Student: What is the target?

Tutor: It is a C_GCAxxG_C_C family protein from Butyricicoccus. The site combines two helical stretches and a loop.

Student: The target sequence is: MLKERATEYYNNGYNCAETIIRAANDEYRLGLTEEAMKLCGGFGGGMGCGKACGALCGGISAISAKLIDTKAHETPELRADCTRLVAAFNRILGDTECKNLKAKYYSGSGCLETVLLGCEALESVME

The starting nanobody is: EVQLVESGGGLVQAGGSLRLSCVASGIIIEDYQIAWYRQPPGNERDWVATIVGRFKVYADSVKGRFTVSRDNAKNTLYLQMNSLEPEDTATYYCWDFFNQIWGQGTLVTVSS

Co-folded model of the target and the binder:
């Protein structure tokens, strides 16, 4: 289950983006290598500046890994699914920006609540 | 200072039930992730269950048999363990994610 995988990764010290891509790789069998998943690490903390949520960016990365065969522009469903994920994030979490989501959900659990809500958003698209 | 004190462990026959408690002091558990872990004899600690916001999340090995809950007035986290199996034998710990604090643990032994 995606949320269970994400809980374990997050509690093992991964940031929100790393957590999402690693949990999704396991759950959806994306076939990503360690080297590929490292690319998501920089999305944490809203790309270091409170902007796009790392869990959202991890989800975008998972959609890309699932759908793209060779080129993004030759993947007709890619934009639609990414748009659906952003819409689901807005519906479920109420925002897409790290700074705003921290104001809502950050606590003594760190960003785990945001990560778990992000898992629900991603599941709605990866279905 | 943050302290976590587990209790409720003991010896139980397979198929039985136990309820573990984790009493917290120095933090308000409603605002914190306090998770259950367990350490089987001779093995590493394994995650069991977490409660965060509206989410209750379980390891696959205990899903459907264990239930995590909390009582905010008592600042206490609970683990209800049903349909216990010998493989559930372990020392059970609660863990505070933010402060990186472990409780002392409570031993659960499930006999066949």
């Amino acid at each position: 289950m995606l949320k269970e995988r994400a809980t374990e990764y997050y509690n093992n010290g991964y940031n929100c983006a790393e957590t999402i891509i690693r949990a999704a790789n396991d759950e959806y069998r994306l076939g990503l290598t360690e080297e590929a998943m490292k690319l998501c690490g920089g999305f944490g903390g809203g790309m270091g500046c409170g902007k796009a949520c790392g869990a959202l960016c991890g989800g975008i990365s998972a959609i890309s890994a699932k759908l793209i065969d060779t080129k993004a522009h030759e993947t007709p469903e890619l934009r639609a699914d990414c748009t659906r994920l952003v819409a689901a994030f807005n519906r479920i979490l109420g925002d897409t920006e790290c700074k705003n989501l921290k104001a809502k959900y950050y606590s003594g659990s760190g960003c785990l609540e945001t990560v778990l809500l992000g898992c629900e958003a991603l599941e709605s698209v990866m279905e | 200072e943050v302290q976590l004190v587990e209790s409720g462990g003991g010896l139980v026959q397979a198929g039985g039930s136990l309820r573990l408690s984790c009493v917290a002091s120095g933090i308000i558990i409603e605002d914190y992730q306090i998770a259950w872990y367990r350490q089987p004899p001779g093995n590493e600690r394994d995650w069991v269950a977490t409660i965060v916001g509206r989410f209750k999340v379980y390891a696959d090995s205990v899903k459907g048999r264990f239930t995590v809950s909390r009582d905010n007035a008592k600042n206490t986290l609970y683990l209800q363990m049903n349909s216990l199996e010998p493989e559930d034998t372990a020392t059970y710990y609660c863990w505070d994610f933010f402060n990186q604090i472990w409780g002392q643990g409570t031993l659960v032994t499930v006999s066949s």

Numbering runs sequentially along each chain, with no antibody scheme. Where do they meet?

Tutor: On the target, they meet at helical residues from Lys3 to Asn11 and from Leu112 to Glu120, and at the Tyr106 to Gly110 loop. The binder's CDR2 lies against the helices, while CDR1 and CDR3 reach Asn11 and the loop. All structures and binding changes here are computed predictions, not measurements. Each candidate is compared with the template, the best design so far.

Student: What does D31S+G53K do?

Tutor: Predicted binding is improved, so this becomes the template. In CDR1, Ser31 keeps aspartate's backbone hydrogen bond to target Gly108. In CDR2, Lys53 rests against target Glu113, which glycine hardly reached. A positive side chain plausibly suits that acidic neighbor, though neither substitution is isolated.

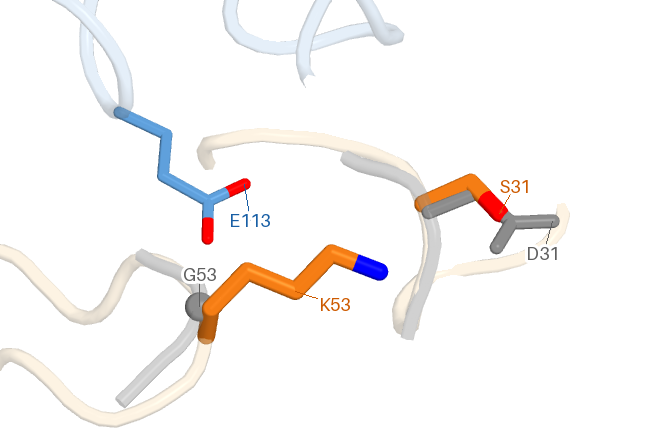
D31S+G53K near target Glu113, with old side chains gray, new ones orange and target residues blue. Each close-up shows one of several predicted models, with close polar atoms joined by dashes; the text follows the consensus of the predictions, so the two can differ.

Student: And Y32F+K53R+F55Y+F97I?

Tutor: It is far inferior by the score. No reliable pose emerges, so the contacts cannot say which substitution matters. In the template, binder Phe55 lies against target Lys3, Leu116, Leu117 and Glu120, and Phe97 against Tyr10, Asn11 and Ser109.

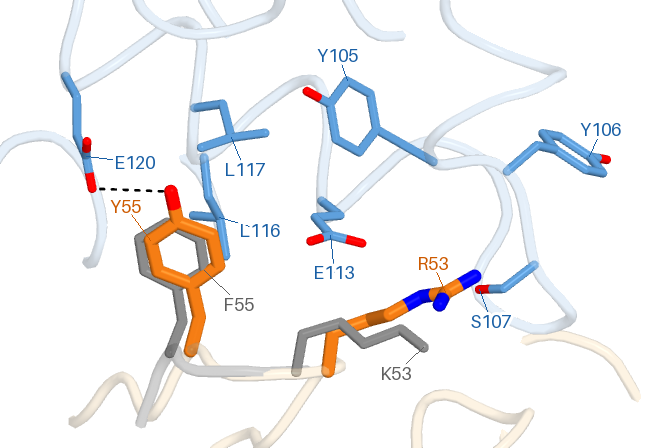
F55Y and K53R, with target Tyr106, Glu113, Leu116, Leu117 and Glu120.

Student: How about V57L+F97Q?

Tutor: That is a large predicted loss. In CDR2, Leu57 extends valine's contact with target Thr7 to Lys3, Glu4 and Leu116. But in CDR3, Gln97 only grazes the target where the ring sat snugly, and framework Trp47 leaves target Thr7. Those losses may outweigh the added reach in this setting.

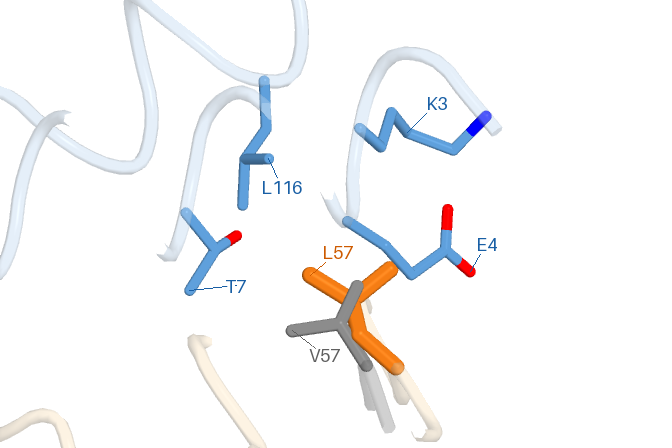
V57L beside target Lys3, Glu4, Thr7 and Leu116.

Student: What about Y32L+F55W+Y58W+F98N?

Tutor: Predicted binding is sharply reduced, and the model cannot place the binder confidently. The binder loses the Tyr32 and Phe98 rings that touch target Gly108, and gains bulk at 55 and 58, where tyrosine skims target Glu4. The cause is unresolved.

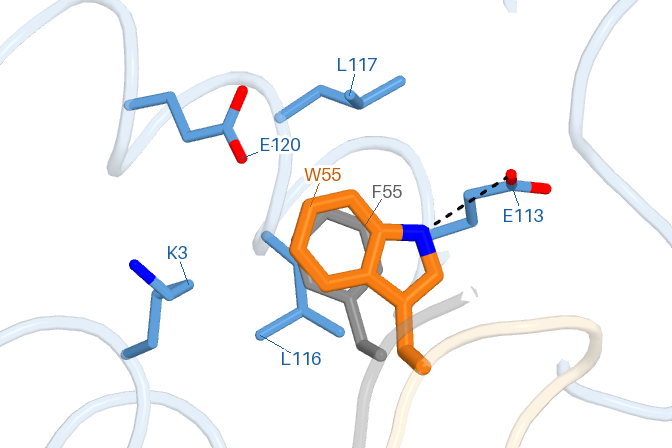
F55W among target Lys3, Glu113, Leu116, Leu117 and Glu120.

Student: And F55A+V57F+W95F+F97L?

Tutor: It is predicted to diminish binding greatly, again without a dependable pose. Alanine removes the binder's ring from the target's leucines, position 57 grows, and Trp95 and Phe97 both shrink beside target Asn11. Lost packing is a reasonable guess.

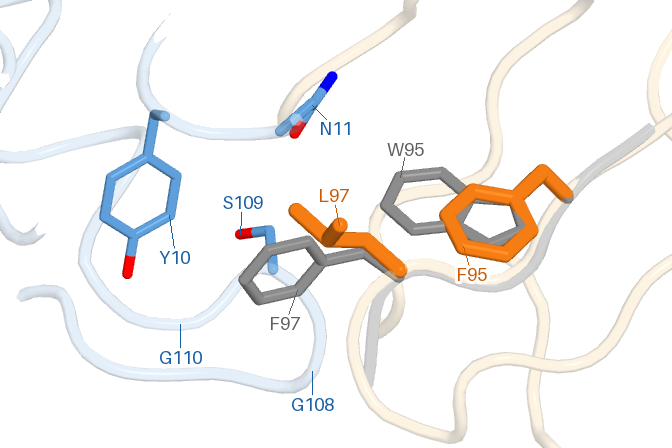
F97L and W95F laid onto the template's pose, near target Tyr10, Asn11 and Ser109.

Student: What happens with T50Q+K56I+V57L?

Tutor: It gives a predicted gain and is the new template. In CDR2, Thr50 touched target Thr7; the longer Gln50 hydrogen-bonds to target Asn11, as does binder Tyr37, while binder Gln33 gives up that bond. Leu57 spans target Glu4, Thr7 and Leu116, and position 56 still has no steady contact. Paired amides and fuller nonpolar packing may both help.

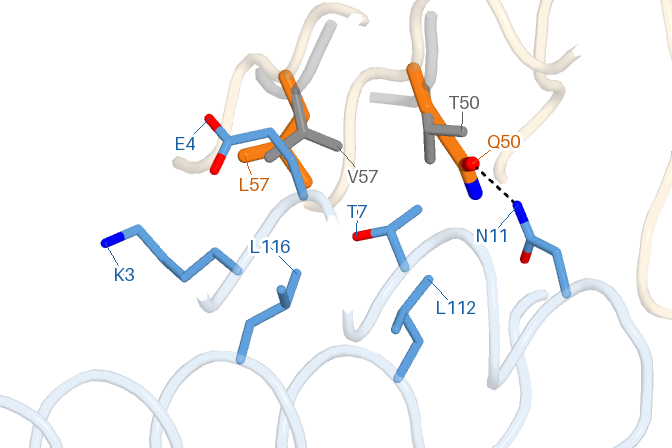
V57L and T50Q, with target Glu4, Thr7, Asn11 and Leu116.

Student: What does Q33A+I34L do?

Tutor: Predicted binding is heavily reduced, with no trustworthy pose. In the template's CDR1, Gln33 touches target Ser109 and Ile34 has no steady contact, which hardly explains so large a drop.

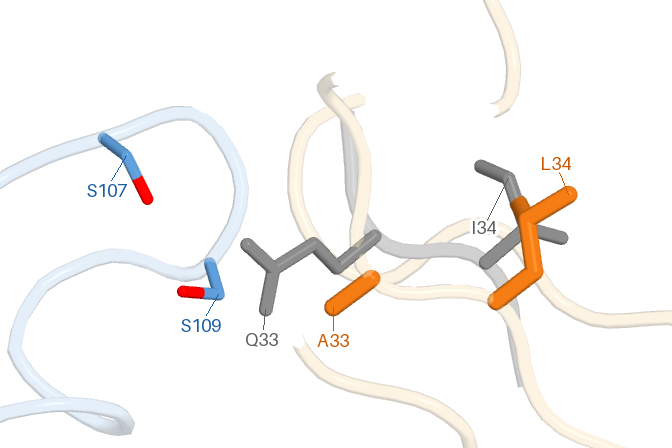
Q33A and I34L near target Ser107 and Ser109.

Student: And Y32N+K53R+L57V?

Tutor: It is inferior by the score. Binder Asn32 gains a backbone hydrogen bond to target Ser109, and Arg53 adds a salt bridge to Glu113 and a bond to Tyr106's backbone. However, Val57 retreats to target Thr7 alone, binder Tyr37 loses its bond to Asn11, and binder Arg54 its salt bridge to Glu120. The new polar contacts apparently do not cover those losses.

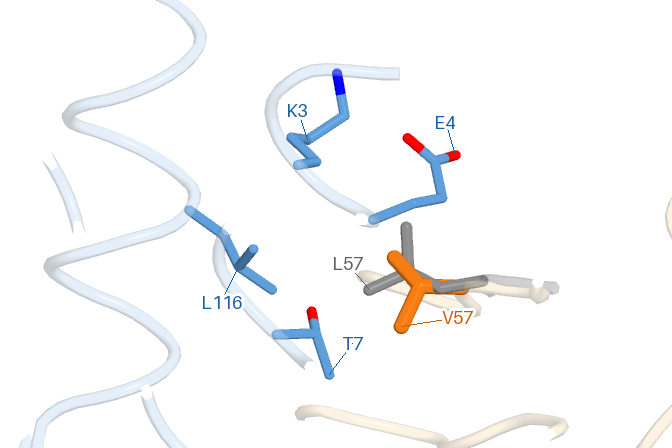
L57V beside target Lys3, Glu4, Thr7 and Leu116.

Student: How does Y32Q+R54E+L57K+F98Q fare?

Tutor: It shows a steep predicted loss and no settled pose. Binder Glu54 would face target Glu120 with like charge, and Lys57 would bring a charge beside target Leu116. Either could hurt, as could losing the rings at 32 and 98.

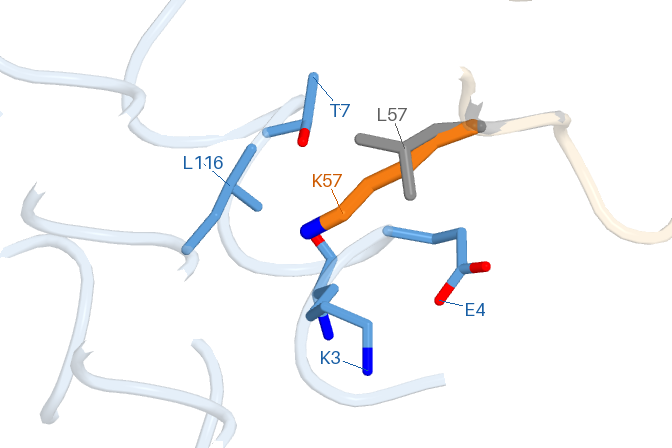
L57K laid onto the template's pose, with target Lys3, Glu4, Thr7 and Leu116.

Student: What about I34L+F97Q?

Tutor: Predicted binding is reduced. Binder Gln97 keeps target Tyr10 but lets go of Asn11 and Ser109, and Leu34 makes no steady contact. Binder Gln33 adds hydrogen bonds to target Ser107 and Ser109, seemingly too little compensation here.

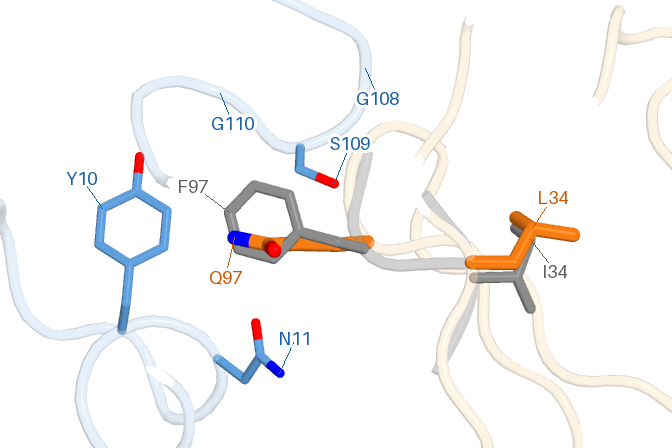
F97Q and I34L, with target Tyr10, Asn11 and Ser109.

Student: And S31V+F55L+F97K?

Tutor: It is predicted to diminish binding severely, and the pose is uncertain. Binder Ser31 only brushes target Gly108 in this template, so suspicion falls on the two lost rings and the charge introduced near target Tyr10.

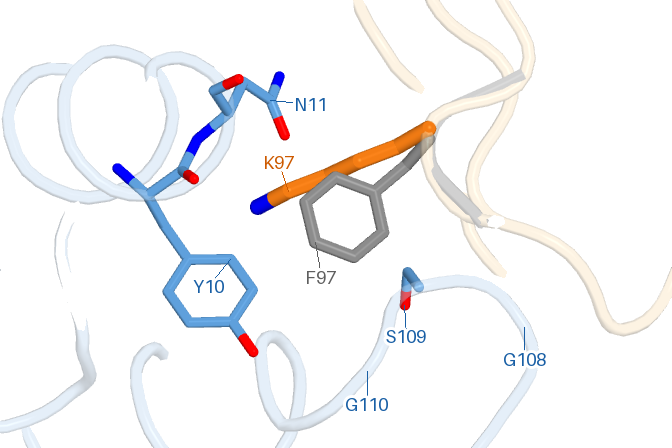
F97K laid onto the template's pose, near target Tyr10, Asn11 and Ser109.

Student: What comes of S31Y+F55Y+Y58E+F97L?

Tutor: A large predicted loss. Binder Tyr31 makes a backbone bond to target Gly108, and Leu97 keeps phenylalanine's partners. Tyr55 hydrogen-bonds to target Glu120 but loses Leu117, Glu58 sits near the like-charged target Glu4, and binder Tyr37 loses its bond to Asn11. Weaker packing or repulsion might contribute, but the contacts explain the size poorly.

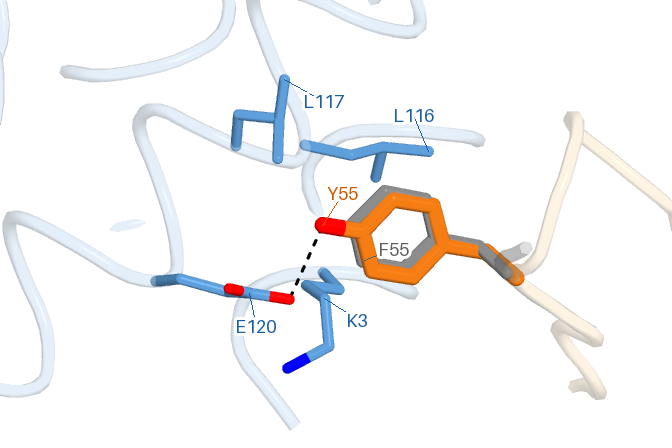
F55Y among target Lys3, Leu116, Leu117 and Glu120.

Student: And Y32N+A35Y+L57K?

Tutor: It is much inferior by the score, with no credible pose. Binder Ala35 lies just within reach of target Asn11, so tyrosine might crowd it, and lysine again replaces the nonpolar Leu57.

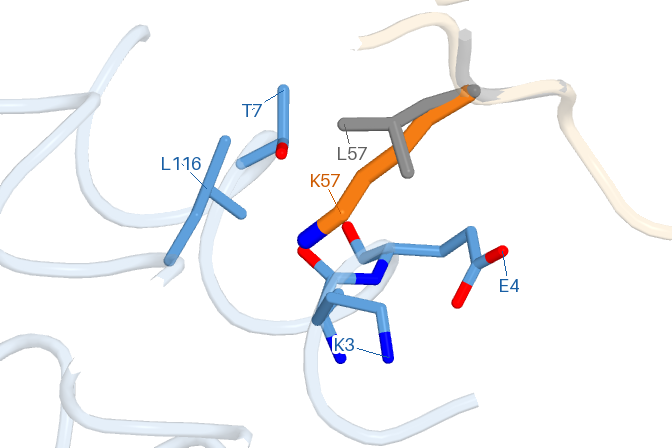
L57K overlaid on the template's pose, beside target Lys3, Glu4, Thr7 and Leu116.

Student: What does V52L+L57A+W95T+F97I do?

Tutor: Predicted binding is greatly reduced, and the pose shifts. Binder Leu52 loses target Leu116, Ala57 scarcely reaches Glu4, Thr95 leaves Asn11, and Ile97 holds only Asn11. New hydrogen bonds from CDR1 do not seem to replace that packing.

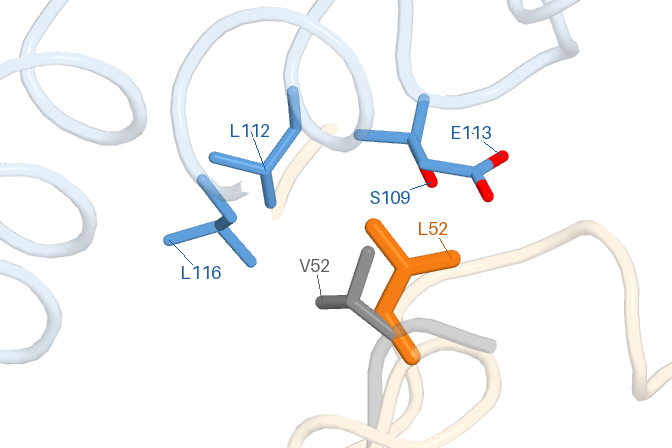
V52L with target Ser109, Leu112, Glu113 and Leu116.

Student: How about Y32W+L57G?

Tutor: This is a major predicted loss, without a firm pose. Glycine removes the binder side chain covering target Glu4, Thr7 and Leu116, and may loosen CDR2. Binder Tyr32 has no steady contact in the template, but tryptophan's bulk could matter too.

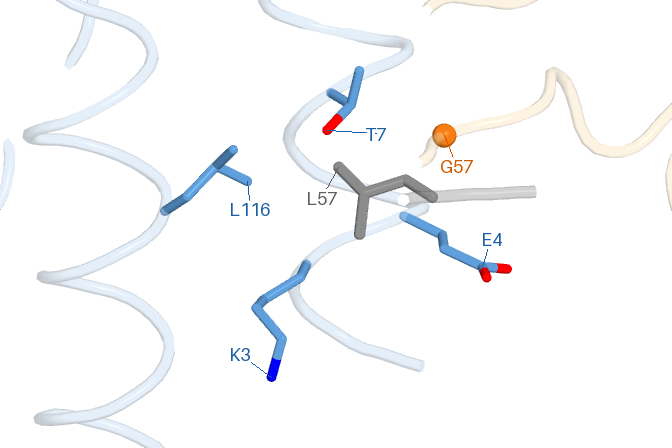
L57G near target Lys3, Glu4, Thr7 and Leu116.

Student: And Q33A+Q50T+F97Y?

Tutor: Predicted binding is essentially unchanged, so the template stays. Binder Ala33 keeps target Ser109 and adds a backbone bond to Gly108, while Tyr97 retains phenylalanine's partners. Thr50 returns to target Thr7, and the bonds from binder positions 50 and 37 to Asn11 disappear. Gains and losses may cancel.

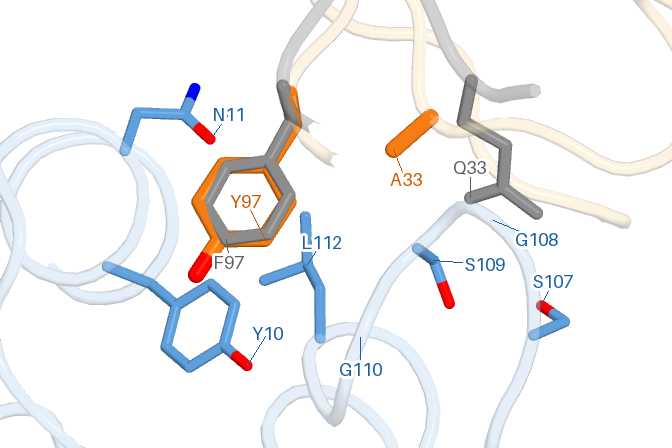
F97Y and Q33A, with target Tyr10, Asn11, Gly108 and Ser109.

Student: What about I28T+Q33A+I34L+F97Q?

Tutor: It is predicted to boost binding and becomes the template. Binder Ala33 again bonds to the backbone of target Gly108, and this time Gln50 keeps Asn11 while adding Thr7 and Leu112. Gln97 holds only target Tyr10, Leu57 trades Thr7 for Lys3, and positions 28 and 34 have no steady contact. A small residue at 33 may let the loops settle together, but Q33A, I34L and F97Q all appear in predicted losses too, so the gain belongs to the combination.

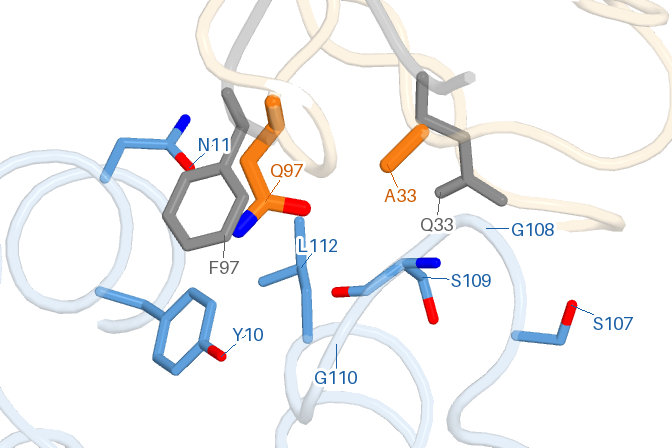
F97Q and Q33A, with target Tyr10, Gly108, Ser109 and Leu112.

Student: Which design is best overall?

Tutor: This one, far superior to the start by the score and with a confidently predicted interface. It carries I28T+D31S+Q33A+I34L+T50Q+G53K+K56I+V57L+F97Q and reads: EVQLVESGGGLVQAGGSLRLSCVASGITIESYALAWYRQPPGNERDWVAQIVKRFILYADSVKGRFTVSRDNAKNTLYLQMNSLEPEDTATYYCWDQFNQIWGQGTLVTVSS

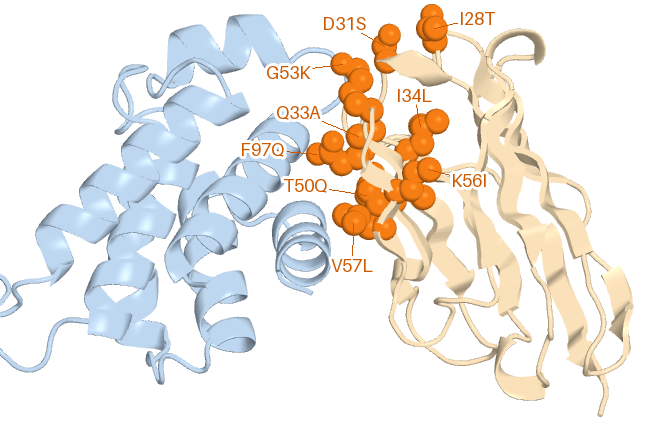
The final complex, with the target pale blue, the binder pale orange and side chains that differ from the start as orange spheres.

Student: So what does this target want from a binder?

Tutor: The predictions favor nonpolar binder residues Val52, Phe55 and Leu57 around target Leu116, with Trp47 against the first helix. Around them, they favor positive side chains: binder Lys53, Arg54 and Lys63 pair with target Glu113, Glu120 and Glu4, respectively. Target Asn11 takes a hydrogen bond from binder Gln50 and packing from Trp95. The target's loop suits a backbone bond from binder Ala33, with the Tyr32 and Phe98 rings alongside. Binder position 97 meets target Tyr10 with either a ring or, in the right company, glutamine.

They disfavor replacing binder Phe55, shrinking or charging Leu57, and placing acids near the target's glutamates. Since substitutions always come in groups, these preferences remain inferences.